Target, an archaeal GINS family protein of the DNA replication complex: MESGGGSVFGVQFDVSRYLLRFENSPVKVIVVKDHPKIEVGKRSIGPFVEGREMSLRFWEAAELVQSGIVKYKEEIKFDVSGLYKQAWSESNKPQLQQIDPNFYQKLRMYYSDPIVEDSEKRRVEGLVTDLVSQRLSKILKIALRGGSRSEMTKNMTEEEKWLYDRLNSLLRSWEEGLRTFKREAD

Starting minibinder: MSEEEKESLVRLLEALQDQIREEFDAVRKEFPEEVSEKPLDFDEKFGVSLVQILIDTVRSMPN

Modelled complex:
């Protein structure tokens, strides 16, 4: 069934407004080898000066890491045994649990890493699907209740907060439409 | 939540899925050479799947 395959493997959702919002926080890398600027399609990146930090689009970072020009600023370690514990905790506790703020970004990088074997990626997919499904169910319930944004979004990642804000806006408009419709229909 | 209210919300969420697909299509048209087809396909599927989980959640809610 199509709903379970590949769809949660950890790339951030990327629509044109969503792209623009998250392009202000792309993948951070450290230059490990001097290199002249590189043309990628219509845009130019670099020059690359050893030791400097830069922000790159996901596919640029992945390619340049593989070429040995940059490295990811944060070590990309996806603790698979920790994922088991996280998924269990999320499933067995009613509140939205704390999660690595960079969970989705790390997952995106983990899934794209060619060193990680496909069989391991498939095993991780199941755990991630369970974890994300549990979190989204809770986020929907939080949005239905309403409340102060800061308290309601306390344990959400930035991706989840963006989704929550859209959900909240949609739900408020939907509830308002229901009230207006009920008054006119009675 | 009544079945009618659930269906209304589900239709709104389905429209959001369509909006997501349309926005990714627009990005592909606007930036065809800068866009890796593979990452955008994953991002689009991820976003649509998140909304699908919300739809399934609404459908499972008690009346």
């Amino acid at each position: 069934m199509e709903s379970g395959g590949g769809s949660v493997f950890g790339v951030q959702f990327d629509v044109s407004r969503y792209l623009l919002r998250f392009e202000n926080s792309p993948v951070k890398v450290i230059v490990v080898k001097d290199h002249p600027k590189i043309e990628v399609g219509k845009r130019s990146i670099g020059p690359f000066v050893e030791g400097r930090e830069m922000s790159l689009r996901f596919w640029e970072a992945a390619e340049l890491v593989q070429s040995g020009i940059v490295k990811y600023k944060e070590e990309i370690k996806f603790d698979v045994s920790g994922l088991y514990k996280q998924a269990w905790s999320e499933s067995n506790k009613p509140q939205l649990q704390q999660i690595d703020p960079n969970f989705y970004q790390k997952l995106r990088m983990y899934y794209s890493d060619p060193i990680v074997e496909d069989s391991e990626k498939r095993r991780v997919e199941g755990l991630v699907t369970d974890l994300v499904s549990q979190r989204l169910s809770k986020i929907l319930k939080i949005a239905l209740r309403g409340g102060s944004r800061s308290e309601m979004t306390k344990n959400m990642t930035e991706e989840e907060k963006w989704l929550y804000d859209r959900l909240n806006s949609l739900l408020r408009s939907w509830e308002e439409g229901l009230r207006t419709f009920k008054r006119e229909a009675d | 939540m009544s079945e009618e209210e659930k269906e209304s919300l589900v239709r709104l969420l389905e429209a959001l899925q369509d909006q997501i697909r349309e926005e990714f299509d627009a990005v592909r048209k606007e930036f065809p050479e800068e866009v890796s087809e593979k990452p955008l396909d994953f991002d689009e599927k991820f976003g649509v799947s998140l909304v699908q989980i919300l739809i399934d959640t609404v459908r499972s809610m008690p009346n």

The site is largely helical. The binder's first helix runs past target W174, L170 and V15, and its second past L136, L140 and L167. All structures and binding effects here are computed, not measured. Substitutions are always in the binder, and each mutant is compared with the reference, the best design so far.

Problem. Change L to E at position 13 and E to L at 23, both in the first helix. L13 grazes target L167, and binder E23 rests against target V15. Which way would binding move?

Solution. Downward, the prediction says. No reliable pose emerges. A charge near a hydrophobic surface may be costly, but either substitution could be responsible.

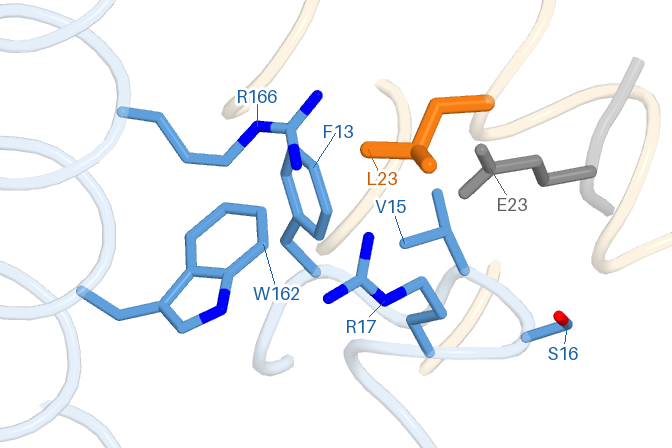
E to L at 23 on the reference pose, old side chain gray and new orange, with target residues including V15 and R166 in blue. Here and below, any dashes link polar atoms that lie close in one sampled model; the text follows the consensus of the predictions, so the two can differ.

Problem. Characterise the outcome of Q to E at position 19, which lacks a steady contact, with L to I at 54, which meets target L140 and L167 from the second helix.

Solution. Improved predicted binding, and this becomes the reference. The pose shifts, E19 hydrogen-bonds to target S7, and I54 adds target L136 to its neighbours. Either the polar link or the branched side chain's fit could help.

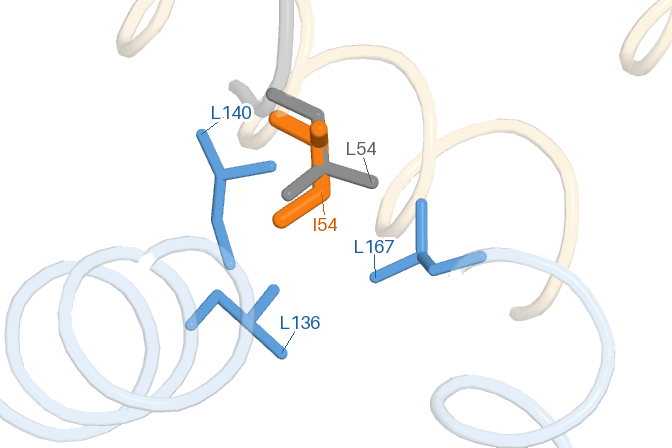
L to I at 54, with target L136, L140 and L167.

Problem. Binder loop residue E33 touches target K42 and forms a backbone hydrogen bond with target G41. With E to D at position 33, does the binder hold on as well?

Solution. No, it is predicted to hold less well. The pose shifts and D33 has no lasting contact. The charge is unchanged, so side-chain length probably matters.

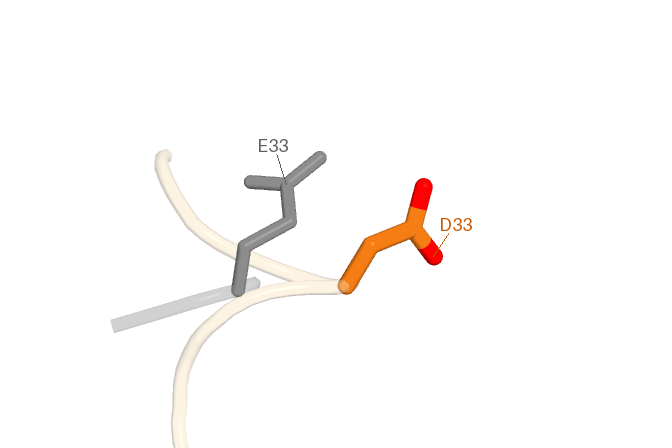
E to D at 33, with the old binder laid onto the new pose and no target residue close enough to draw.

Problem. Suppose the first helix acquires E to T at position 5 and L to D at 9. E5 touches target L178 and pairs with K182, while L9 lies against target L171 and W174. Where would binding go?

Solution. Sharply downward in the prediction, with no dependable pose. Removing a salt bridge and putting a charge against hydrophobic residues are both plausible causes.

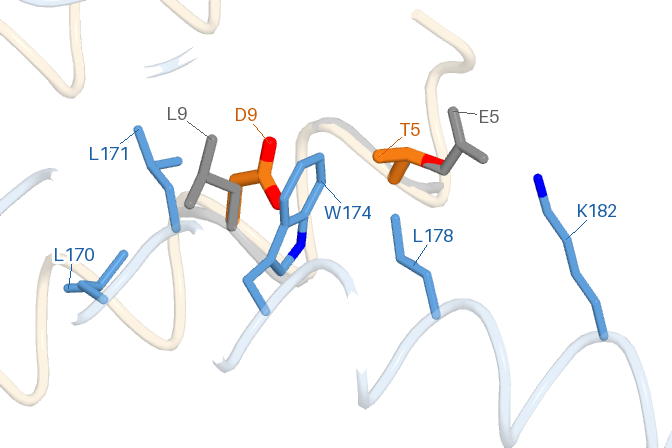
L to D at 9 and E to T at 5 on the reference pose, with target L171, W174, L178 and K182.

Problem. In the second helix, D43 touches target Y18 and forms a salt bridge with target R108. Characterise the outcome of D to Y at position 43.

Solution. Improved binding is predicted, and Y43 carries forward. It lies against target L19 and hydrogen-bonds to target E23, while binder E19 gains a salt bridge to target R166. A ring with a hydroxyl seems to suit this partly hydrophobic, partly acidic spot better than a carboxylate does.

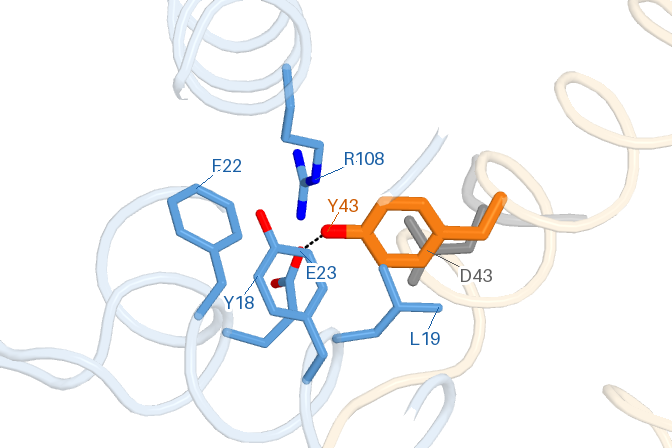
D to Y at 43, with target Y18, L19, E23 and R108.

Problem. Change E to W at position 23, P to D at 39 and T to E at 57. Binder E23 bonds to target S16 and R166, P39 touches target E23, and T57 meets target S137 and L140. Is the grip as good?

Solution. No, it is predicted to be far weaker, and no convincing pose appears. The lost salt bridge, an acid beside target E23 and a charge beside target L140 could each contribute.

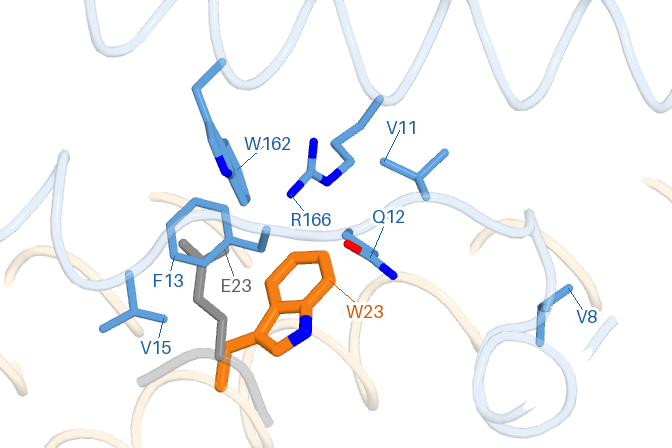
E to W at 23, with target V11, Q12, V15 and R166.

Problem. Consider F to H at position 31, a loop residue brushing target L20, with Y to D at 43, which contacts target L19 and E23. Which direction would binding take?

Solution. Steeply downward, by prediction. The pose shifts and H31 finds no steady partner. D43 regains target R108 but sits near the like charge of target E23, and binder E19 loses its salt bridge. This fits the earlier preference for tyrosine, though H31 may share the blame.

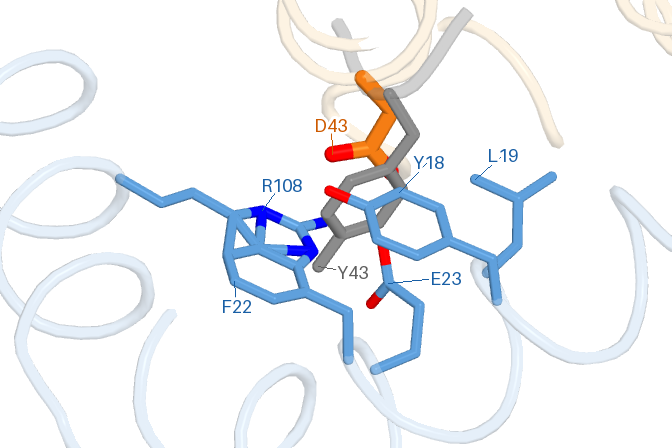
Y to D at 43, with target L19, E23 and R108.

Problem. Binder loop residue E34 makes backbone hydrogen bonds with target N24 and W59. Characterise the outcome of E to D at position 34.

Solution. Impaired predicted binding. D34 only skims target L20, N24, R57 and W59, and binder F24 loses target L19. In this reference, the shorter side chain may seat the loop less well.

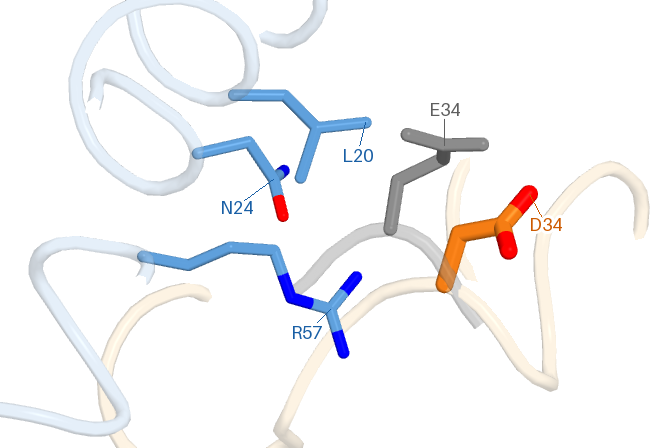
E to D at 34, with target L20, N24 and R57.

Problem. Change L to A at position 12, P to T at 39 and G to V at 47. L12 touches target L170 and W174, P39 touches target E23, and G47 has no steady contact. Does the mutant hold on as well?

Solution. Yes, and better in the model, so all three are kept. A12 retains target L170, T39 stays against target E23, and V47 reaches target W162. Valine plausibly fills a gap that glycine leaves, although its effect is not isolated.

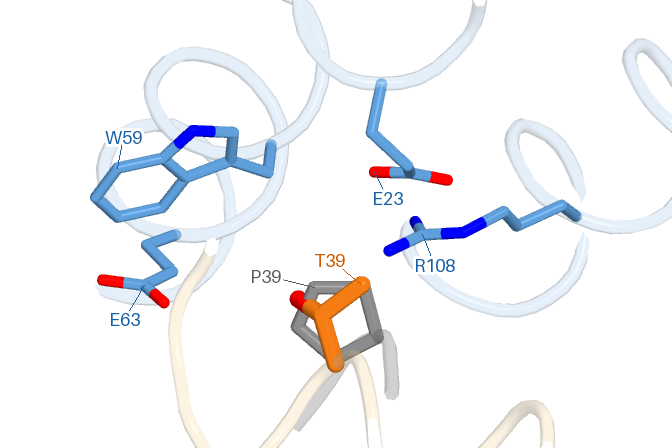
P to T at 39, with target E23, W59, E63 and R108.

Problem. Binder E19 forms a salt bridge with target R166. If the reference acquires E to W at position 19, which way would binding move?

Solution. Far downward, according to the prediction. W19 settles against target S7 and F13, which apparently cannot make up for the lost charge pair.

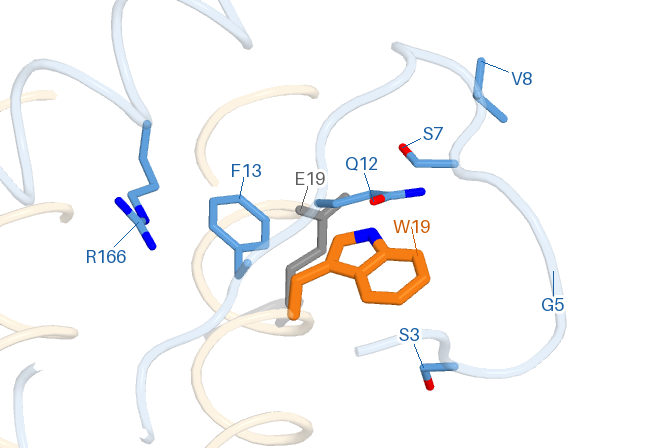
E to W at 19, with target S7, F13 and R166.

Problem. Characterise the outcome of L to Y at position 16, E to F at 19 and E to S at 23. L16 lies against target R166 and L170. Both glutamates pair with R166, and binder E23 also touches target Q12.

Solution. Greatly impaired predicted binding. Y16 keeps the same neighbours, F19 meets target V8 and V11, and S23 makes only glancing contact. Leaving target R166 without these acidic partners is a likely cause.

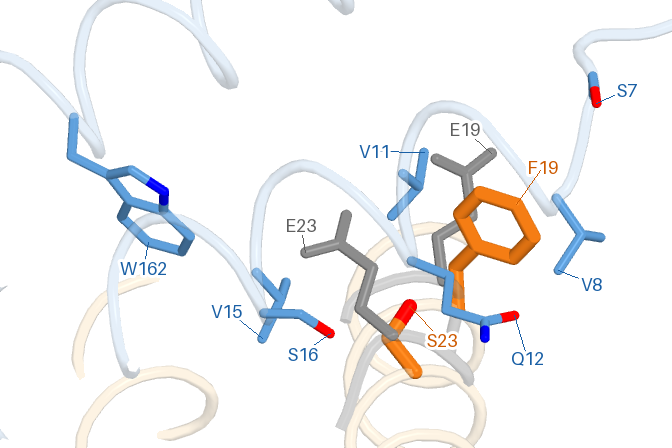
E to S at 23 and E to F at 19, with target V8, V11, Q12 and V15.

Problem. Change E to A at position 23, which contacts target Q12 and R166, and V to T at 35, a loop residue against target L20 and W59. Does the binder hold as well as before?

Solution. No, a weaker hold is predicted. A23 just grazes target V15, while T35 keeps valine's neighbours. The missing salt bridge is the likelier cause, though threonine's polarity may also cost something.

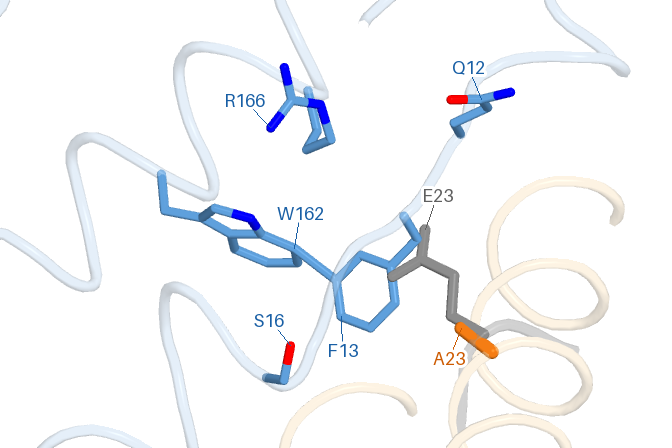
E to A at 23, with target Q12, S16 and R166.

Problem. Suppose the reference acquires V to I at position 27, which brushes target S16 from the first helix, and I to W at 54, which meets target L140, L163 and L167. Where would binding go?

Solution. Upward in the prediction, giving a new reference. I27 rests on target V15. W54 keeps its leucine neighbours and both touches target L136 and hydrogen-bonds to its backbone, while binder T57 gains a hydrogen bond to target S137. Fuller packing at either position may explain the gain.

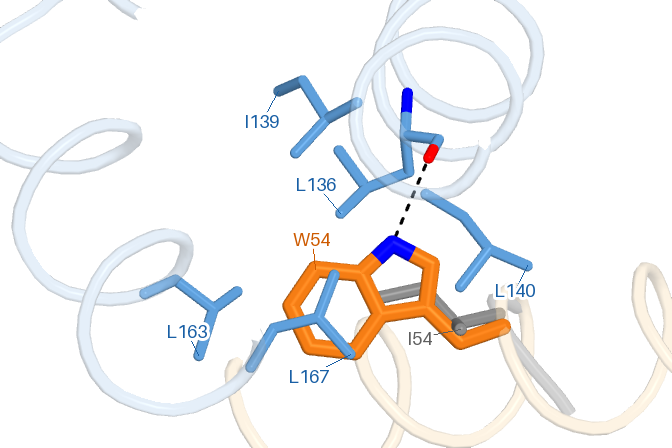
I to W at 54, with target L136, L140, L163 and L167.

Problem. Characterise the outcome of E to D at position 34, with its backbone bonds to target N24 and W59, together with I to T at 53, which lies against target S133 and L136.

Solution. Impaired binding is predicted. Both new residues keep those contacts, but binder F24 loses target V15 and binder F46 loses target Y104. Threonine may cover L136 less well, though D34 could contribute.

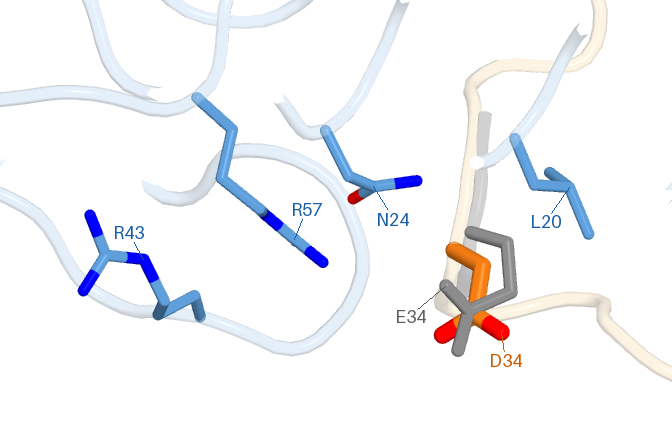
E to D at 34, with target L20, N24, R43 and R57.

Problem. Combine E to D at position 34 with A to G at 15 and S to K at 60. E34 bonds to target N24 and W59, while A15 and S60 have no steady contacts. Does the mutant hold on as well?

Solution. Yes, about as well in the model, and the reference stays. D34 keeps the backbone bonds, and G15 and K60 remain uninvolved. The cost of D34 thus seems to depend on context, which casts more suspicion on T53 in the previous mutant.

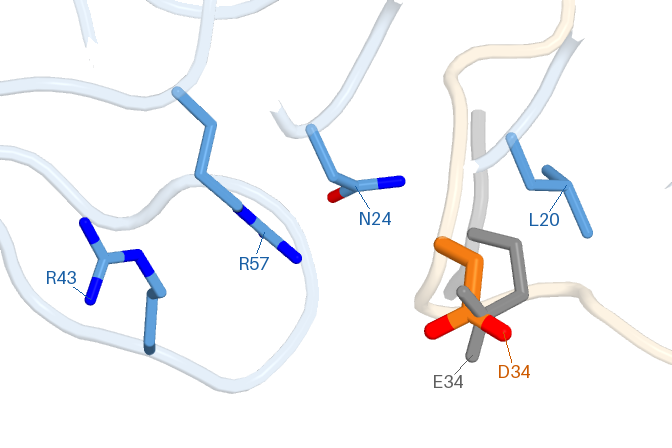
E to D at 34, near target L20, N24, R43 and R57.

Problem. Take A to G at position 15, which has no steady contact, with W to I at 54, which sits among target L136, L140, L163 and L167. Which way would binding move?

Solution. Probably nowhere: the prediction stays about flat and the reference stands. G15 makes no steady contact, and I54 loses target L136 but keeps the other leucines. Tryptophan's hydrogen bond therefore looks dispensable, and I27 may account for some of the earlier gain.

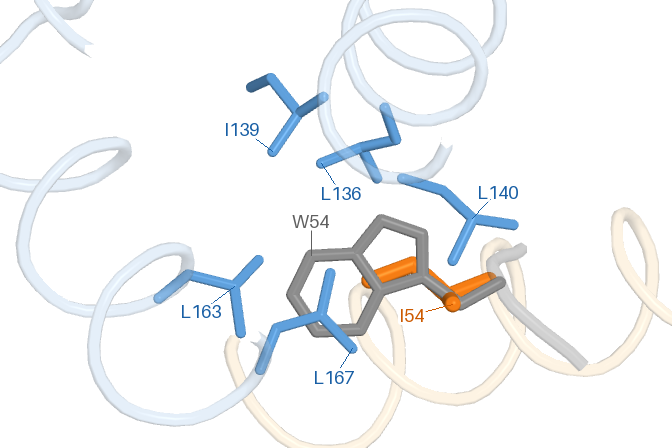
W to I at 54, with target L136, L140, L163 and L167.

The best design, predicted to bind far better than the start, carries A12, E19, I27, T39, Y43, V47 and W54: MSEEEKESLVRALEALQDEIREEFDAIRKEFPEEVSEKTLDFYEKFVVSLVQIWIDTVRSMPN

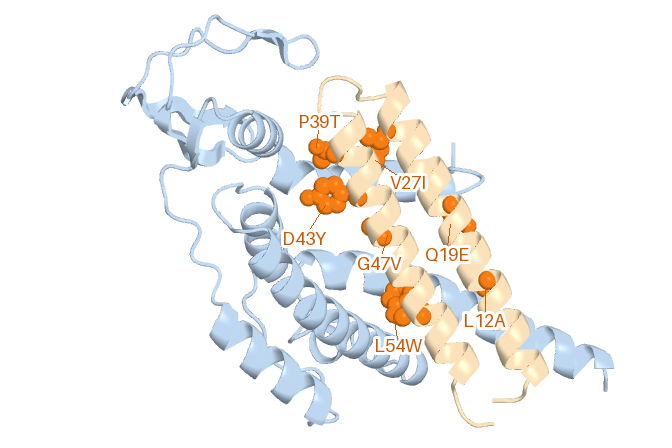
The final complex, target pale blue and binder pale orange, with side chains changed from the start as orange spheres.

The predictions favor a hydrophobic face on both binder helices. Binder L9, L13 and L16 cover the stretch around target L170 to W174, while L50, I53 and a large nonpolar residue at 54, either W or I, cover the leucines around target L136 and L163. Binder I27 and V47 extend this packing to target V15 and W162, though neither is tested alone.

They also favor well-placed polar groups: binder glutamates at 19 and 23 for target R166, E5 for target K182, and tyrosine at 43 for target E23. In the loop, glutamate is preferred at 33 and is the safer choice at 34. Avoid trading the acids at 19 and 23 for uncharged residues, placing acids beside target E23, or putting charges on the hydrophobic face.